User: The target is the mycobacterial antitoxin MbcA: MGVNVLASTVSGAIERLGLTYEEVGDIVDASPRSVARWTAGQVVPQRLNKQRLIELAYVADALAEVLPRDQANVWMFSPNRLLEHRKPADLVRDGEYQRVLALIDAMAEGVFV

The starting design is an 86-residue minibinder: GEEERREAVRRMGENLGELAPLVAEVVEESPDASQRESAVNLLDIFLLKLEAVANDEEETIEENDRNYRETRRLLRRLVRRVRRAR

Here is the predicted structure of the unmutated complex.
């Protein structure tokens, strides 16, 4: 009965964007070991980590619709001119994921970033 | 309290009723496995918020409504892509 929807959601985001556990950990402020345990469904994340994982999952799903896996990974970790030269990953870490989604929406409509 | 939690669950149930047909359309009509998977992933994200409410985690109506609107918008865009491809 205990299917861990969060674990499968996180694993899906990792697979879609080619993220390492270290990269996920940097975004959600957790160790790669914690990320591995979450993806294995063995440990439930604390509330703050859970919120960041959900926000990352939104971003990962949206970005996968507009960029191939390798490009999406590079995009997440490269300073972006339209984000005041901040990395999209850093915005997600800082709780500003909605700005990242807005930029992805613009990309999806054919506006280059 | 308990009454606030029940109201939050009711609102999310109504929102789920709005999302489910969109997911069903993509899953039934899209020939692209990536699009079908994306629709399911978006529903899963919505369900994580419902689980948080069920476990008495701190969630505001505004936060839940925002996540619903984000999920709905992305799903509607996906449905539009599916319809254009037909």
């Amino acid at each position: 009965m205990g299917v861990n929807v969060l674990a499968s959601t996180v694993s899906g985001a990792i697979e879609r964007l080619g993220l390492t556990y270290e990269e996920v950990g940097d975004i959600v402020d957790a160790s790669p070991r914690s990320v591995a345990r979450w993806t294995a469904g063995q440990v439930v994340p604390q509330r703050l980590n859970k919120q960041r994982l959900i926000e990352l999952a939104y971003v990962a799903d949206a970005l996968a619709e507009v960029l191939p896996r390798d490009q999406a990974n590079v995009w997440m970790f490269s300073p972006n001119r339209l984000l005041e030269h901040r990395k999209p990953a850093d915005l997600v870490r800082d709780g500003e994921y909605q700005r990242v989604l807005a930029l992805i929406d613009a990309m999806a409509e054919g506006v280059f970033v | 309290g308990e009454e606030e939690r029940r109201e939050a669950v009711r609102r999310m149930g109504e929102n789920l009723g709005e999302l489910a047909p969109l997911v069903a359309e993509v899953v039934e009509e899209s020939p692209d496995a990536s699009q079908r998977e994306s629709a399911v992933n978006l529903l899963d994200i919505f369900l994580l918020k419902l689980e948080a409410v069920a476990n008495d985690e701190e969630e505001t109506i505004e936060e839940n409504d925002r996540n619903y609107r984000e999920t709905r918008r992305l799903l509607r865009r996906l449905v539009r892509r599916v319809r254009r491809a037909r």

Where do they meet?

Expert: The binder's second and third helices cover a helical patch of the target that includes Val5, Leu6, Ile54, Tyr58 and Tyr97, with salt bridges to the target's Lys50, Glu65 and Asp105. All structures and outcomes here are computed predictions, not measurements.

User: Is binding lower or higher after changing binder leucine 43 to tyrosine and aspartate 44 to arginine?

Expert: Lower, by prediction. On helix 2, Asp44 rests against target Val5, while Leu43 has no steady partner. The variant cannot be placed reliably, so the cause is unclear.

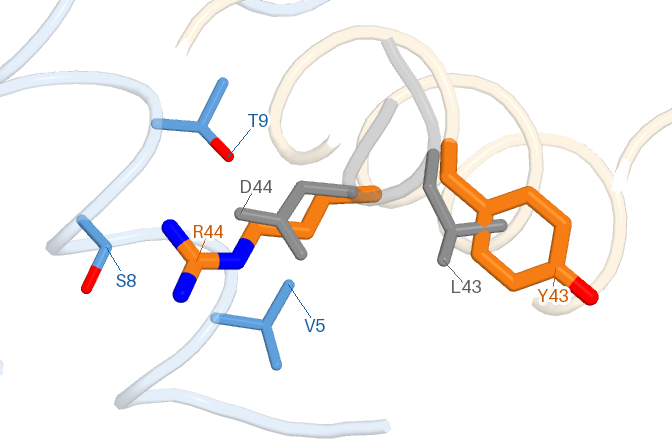
Aspartate 44 to arginine and leucine 43 to tyrosine, old side chains gray and new orange, with target Val5, Ser8 and Thr9 in blue. These views use one predicted model apiece and draw its polar contacts as dashes; the text goes by what most predictions agree on, which may be fewer bonds.

User: Is the variant with aspartate 44 to threonine and leucine 78 to tyrosine worse than the start?

Expert: Yes, it is predicted to be worse. The original residues touch target Val5 and Glu65, respectively. Tyrosine might crowd the latter, but no dependable arrangement emerges.

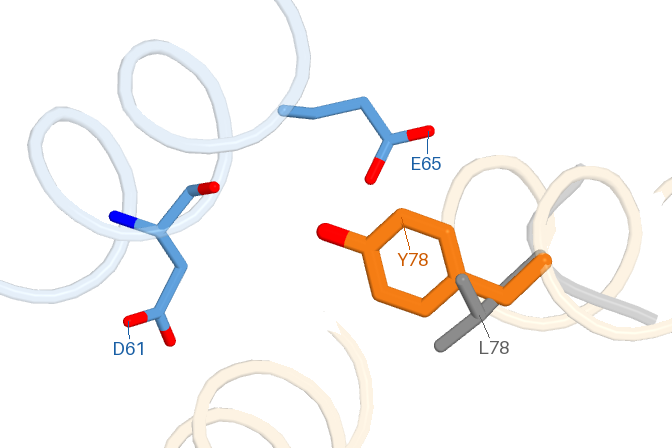
Leucine 78 to tyrosine, with target Asp61 and Glu65.

User: Would threonine 60 to phenylalanine and glutamate 70 to asparagine disrupt binding?

Expert: No, predicted binding improves slightly, making this the best design so far. On helix 3, Phe60 reaches target Gln51 where threonine had no steady contact, and position 70 trades target Tyr97 for Tyr58 and Leu101. Losing binder Glu57's salt bridge to target Lys50 may limit the gain.

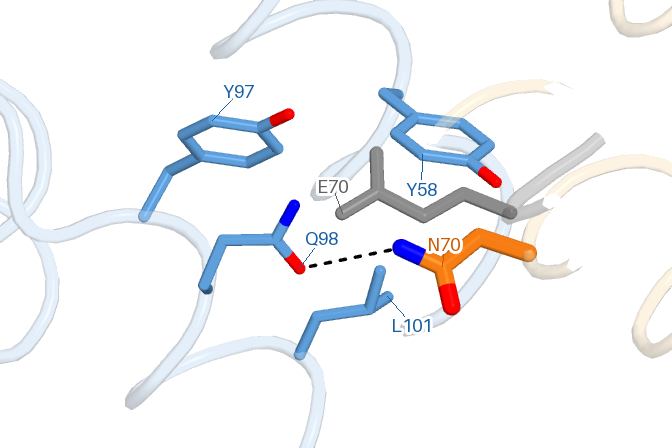
Glutamate 70 to asparagine, with target Tyr58, Tyr97, Gln98 and Leu101.

User: From there, is binding lower or higher after serine 34 to glycine, asparagine 41 to alanine and asparagine 70 to leucine?

Expert: Far lower in the prediction. Ser34 and Asn41 graze target Arg16, and Asn70 meets target Tyr58 and Leu101. With the new complex uncertain, no single substitution can be blamed.

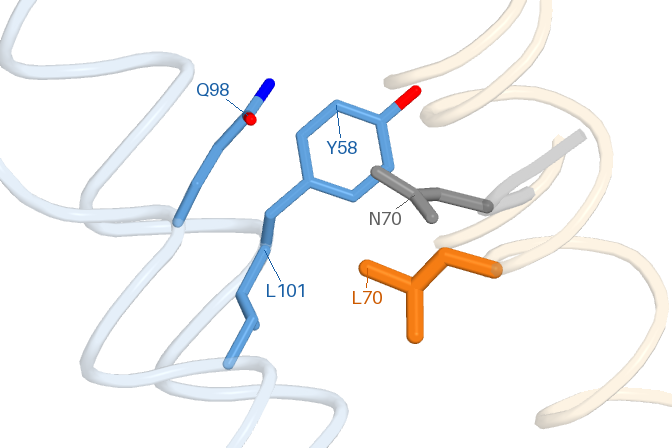
Asparagine 70 to leucine, with target Tyr58, Gln98 and Leu101.

User: Is glutamate 59 to aspartate plus asparagine 67 to glycine worse than the best design so far?

Expert: Yes, it is modelled as far worse, with no reliable placement. Glu59 and Asn67 hydrogen-bond to target Gln51 and Tyr97, respectively. Shortening them may forfeit those bonds, and glycine may loosen helix 3.

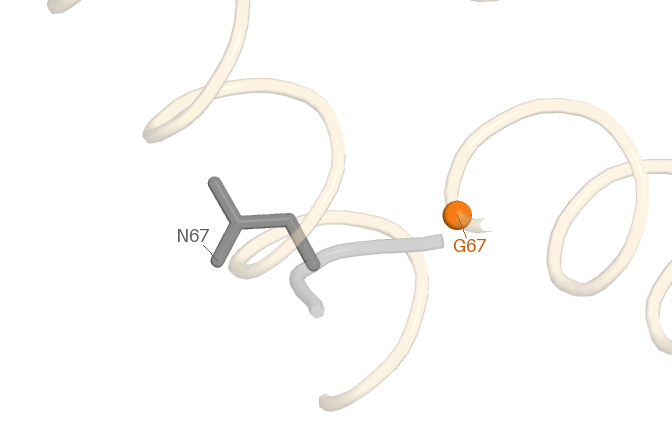
Asparagine 67 to glycine, with the old binder overlaid on the new pose.

User: Would serine 34 to tyrosine and serine 38 to phenylalanine disrupt binding?

Expert: Yes, severe disruption is predicted. Ser38 hydrogen-bonds to target Asp61, which phenylalanine's side chain cannot do. That may contribute, though the new contacts are unresolved.

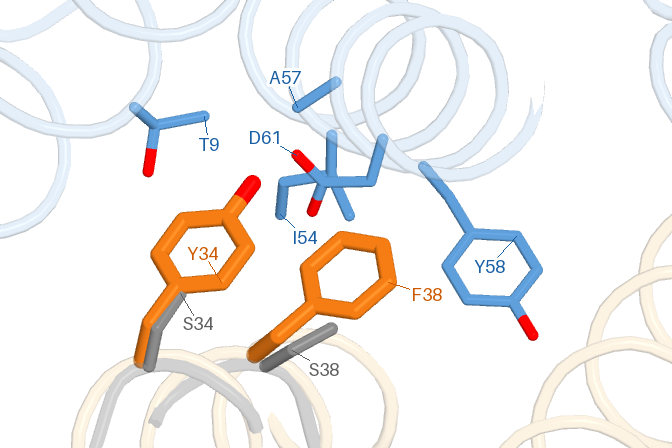
Serine 38 to phenylalanine and serine 34 to tyrosine, overlaid, with target Thr9, Ile54, Ala57, Tyr58 and Asp61.

User: Is binding lower or higher after serine 34 to histidine, asparagine 70 to valine and leucine 74 to lysine?

Expert: Neither; the prediction is essentially unchanged, so these are not kept. Val70 retains the contacts with target Tyr58 and Leu101, and His34 has no steady partner. Lys74 keeps leucine's packing and adds a hydrogen bond to target Tyr58's backbone, without net benefit.

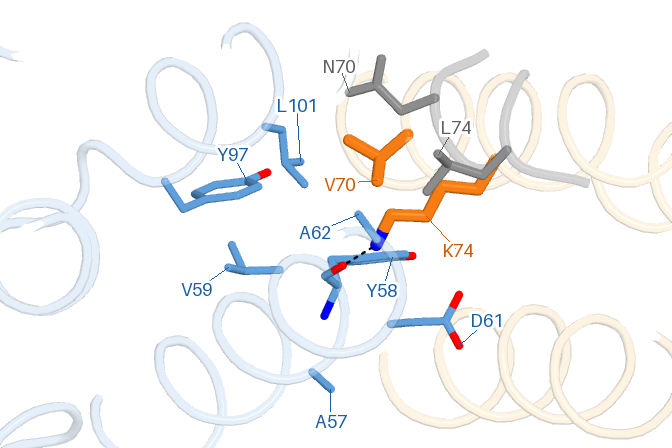
Leucine 74 to lysine and asparagine 70 to valine, with target residues including Tyr58, Ala62 and Leu101.

User: Is the variant with aspartate 44 to phenylalanine and arginine 77 to tryptophan worse?

Expert: Yes, far worse as computed, and its position is uncertain. Arg77 forms a salt bridge with target Asp105, so an uncharged, bulky ring probably suits that spot poorly. Phe44 may also contribute.

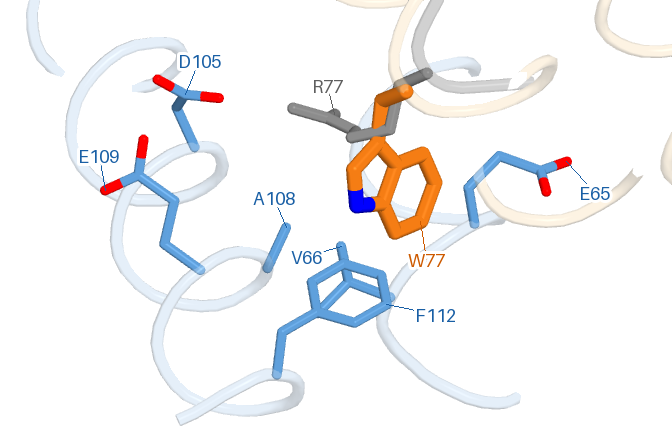
Arginine 77 to tryptophan, with target residues including Glu65, Asp105, Ala108 and Glu109.

User: Would serine 34 to tryptophan and leucine 47 to glutamine disrupt binding?

Expert: Yes, weaker binding is expected. Trp34 only brushes target Glu15 and Arg16, while Gln47 loses leucine's contact with target Met1. Binder Leu48 also leaves target Thr9 and Ile54, suggesting poorer nonpolar packing.

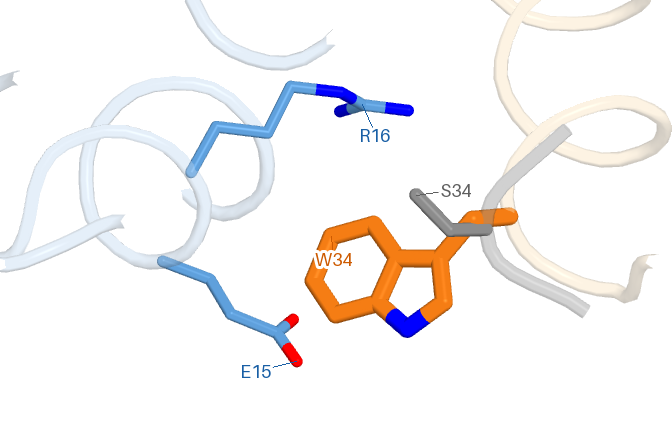
Serine 34 to tryptophan, with target Glu15 and Arg16.

User: Is binding lower or higher after phenylalanine 60 to threonine and asparagine 70 to isoleucine?

Expert: Far higher, by prediction, and this becomes the best design so far. Ile70 contacts target Tyr97 as well as Tyr58 and Leu101. Thr60 gives up target Gln51, while binder Glu57 regains its salt bridge. Only Ile70 now differs from the start, so it earns the gain over that design, probably by filling a hydrophobic patch.

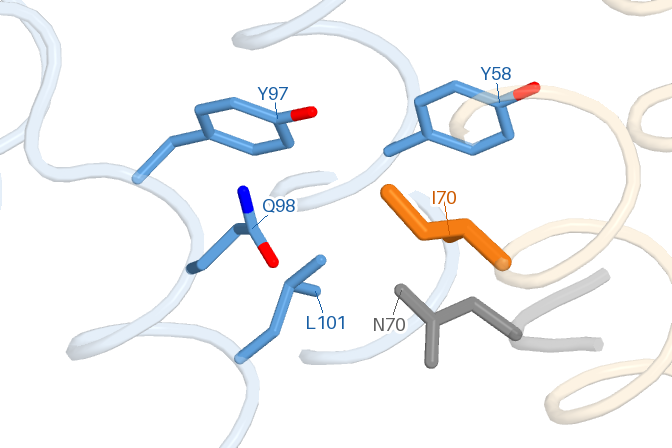
Asparagine 70 to isoleucine, with target Tyr58, Tyr97, Gln98 and Leu101.

User: Is phenylalanine 46 to tyrosine plus glutamate 59 to aspartate worse than this new best?

Expert: Yes, it is predicted to be worse. Position 46 goes from no steady contact to skimming target Tyr58, and Asp59 preserves glutamate's salt bridge to target Arg47. These contacts do not explain the decline.

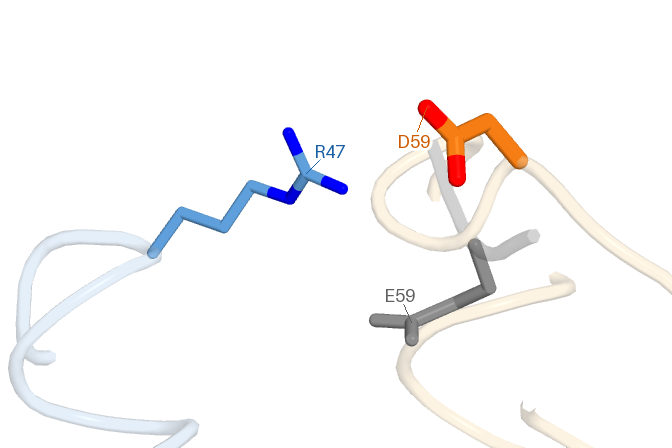
Glutamate 59 to aspartate, with target Arg47.

User: Would serine 38 to asparagine and glutamate 58 to tryptophan disrupt binding?

Expert: Yes, modelled binding falls sharply. Position 38's hydrogen bond moves from target Asp61 to Glu65, binder position 58 loses its backbone hydrogen bond to target Arg47, and the binder shifts. Binder Leu42 and Leu48 lose target Tyr58 and Leu6, respectively, so those polar links may help align the packing.

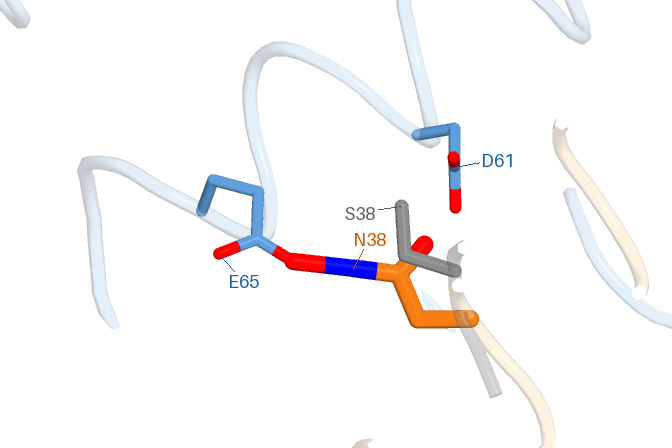
Serine 38 to asparagine, with target Asp61 and Glu65.

User: Is binding lower or higher after alanine 20 to leucine and aspartate 44 to alanine?

Expert: Lower, as computed. Aspartate's packing against target Val5 dwindles to light contact with Val5 and Thr9. Position 20, on helix 1, has no steady target contact either way, but might affect the binder's fold.

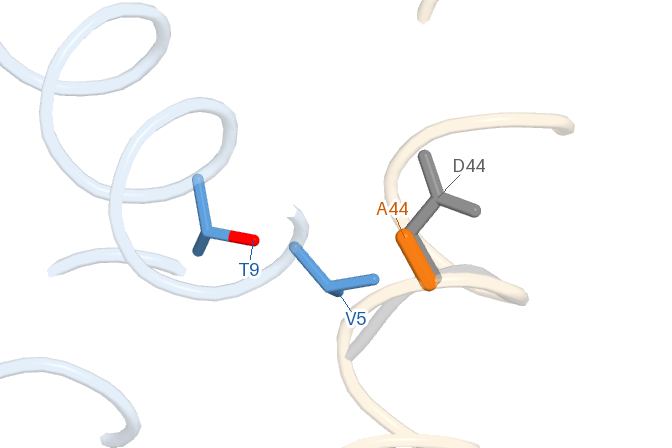
Aspartate 44 to alanine, with target Val5 and Thr9.

User: Is the variant with glutamate 63 to histidine, asparagine 67 to tryptophan and arginine 77 to lysine worse?

Expert: Yes, far worse in the prediction, with no trustworthy complex. Glu63 only grazes the target, but Asn67 lies against target Tyr58, where tryptophan may not fit. Lysine keeps Arg77's charge, though perhaps not its reach to target Asp105.

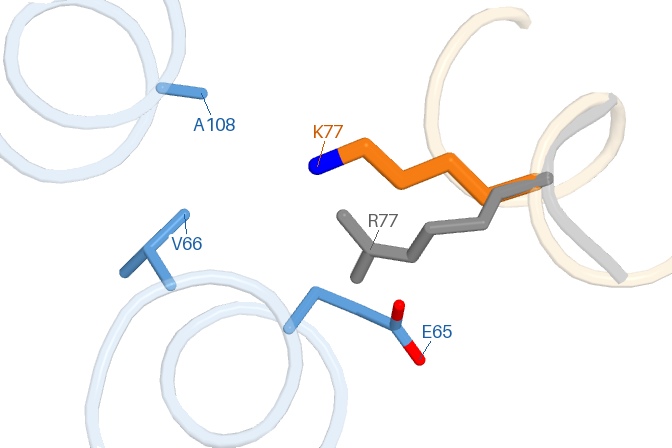
Arginine 77 to lysine, overlaid, with target Glu65, Val66 and Ala108.

User: Would aspartate 44 to glycine, lysine 49 to leucine and threonine 60 to phenylalanine disrupt binding?

Expert: No, they enhance predicted binding and are kept. Leu49 settles against target Ile54, which lysine hardly reached. Phe60, unlike threonine, covers target Lys50, Gln51 and Ile54, while Gly44 touches target Val5 more lightly than aspartate. Burying target Ile54 plausibly helps, though no substitution is isolated.

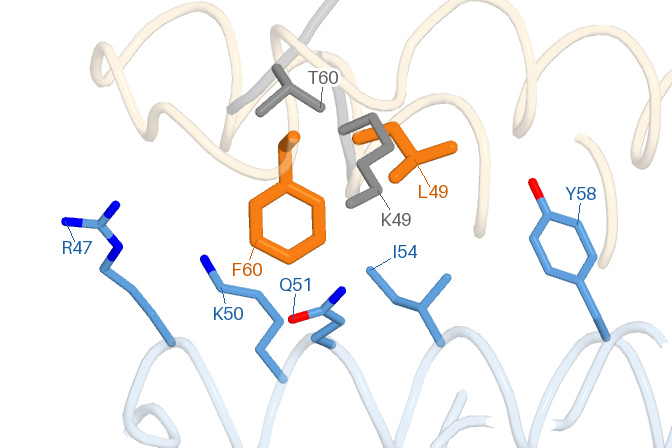
Threonine 60 to phenylalanine and lysine 49 to leucine, overlaid, with target Arg47, Lys50, Gln51, Ile54 and Tyr58.

User: Which design is best overall?

Expert: The one carrying Gly44, Leu49, Phe60 and Ile70, predicted to bind far better than the start, with a confidently modelled interface: GEEERREAVRRMGENLGELAPLVAEVVEESPDASQRESAVNLLGIFLLLLEAVANDEEEFIEENDRNYRITRRLLRRLVRRVRRAR

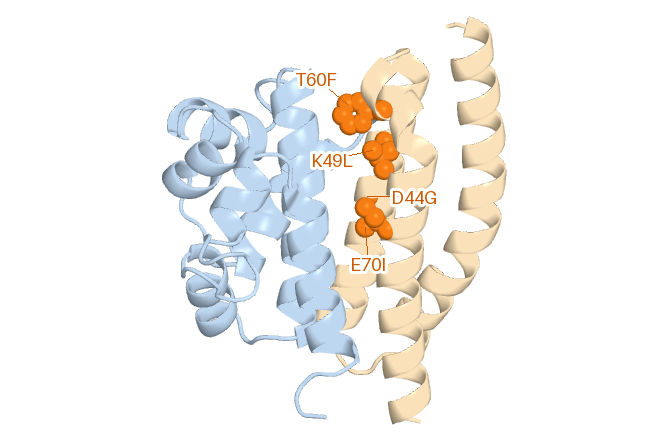
The final complex, target pale blue and binder pale orange, with substituted side chains as orange spheres.

User: What does this target want from a binder?

Expert: The predictions favor a hydrophobic center, most clearly binder Ile70 against target Tyr58, Tyr97 and Leu101. Shape may matter, since valine and leucine there bring no gain, although both come with other substitutions. Binder Leu42, Ile45, Leu48, Leu49 and Phe60 extend the packing around target Ile54 and Tyr58.

Around that center, they favor complementary charges: binder Glu57 and Glu59 facing target Lys50 and Arg47, and binder Arg73, Arg77, Arg80 and Arg81 facing target Glu65, Asp105 and Glu109. Compact polar residues, binder Ser38 and Asn67, supply hydrogen bonds to target Asp61 and Tyr58.

They disfavor enlarging binder Ser38, shortening Glu59, or replacing Asn67 or Arg77, though each warning rests on combined substitutions.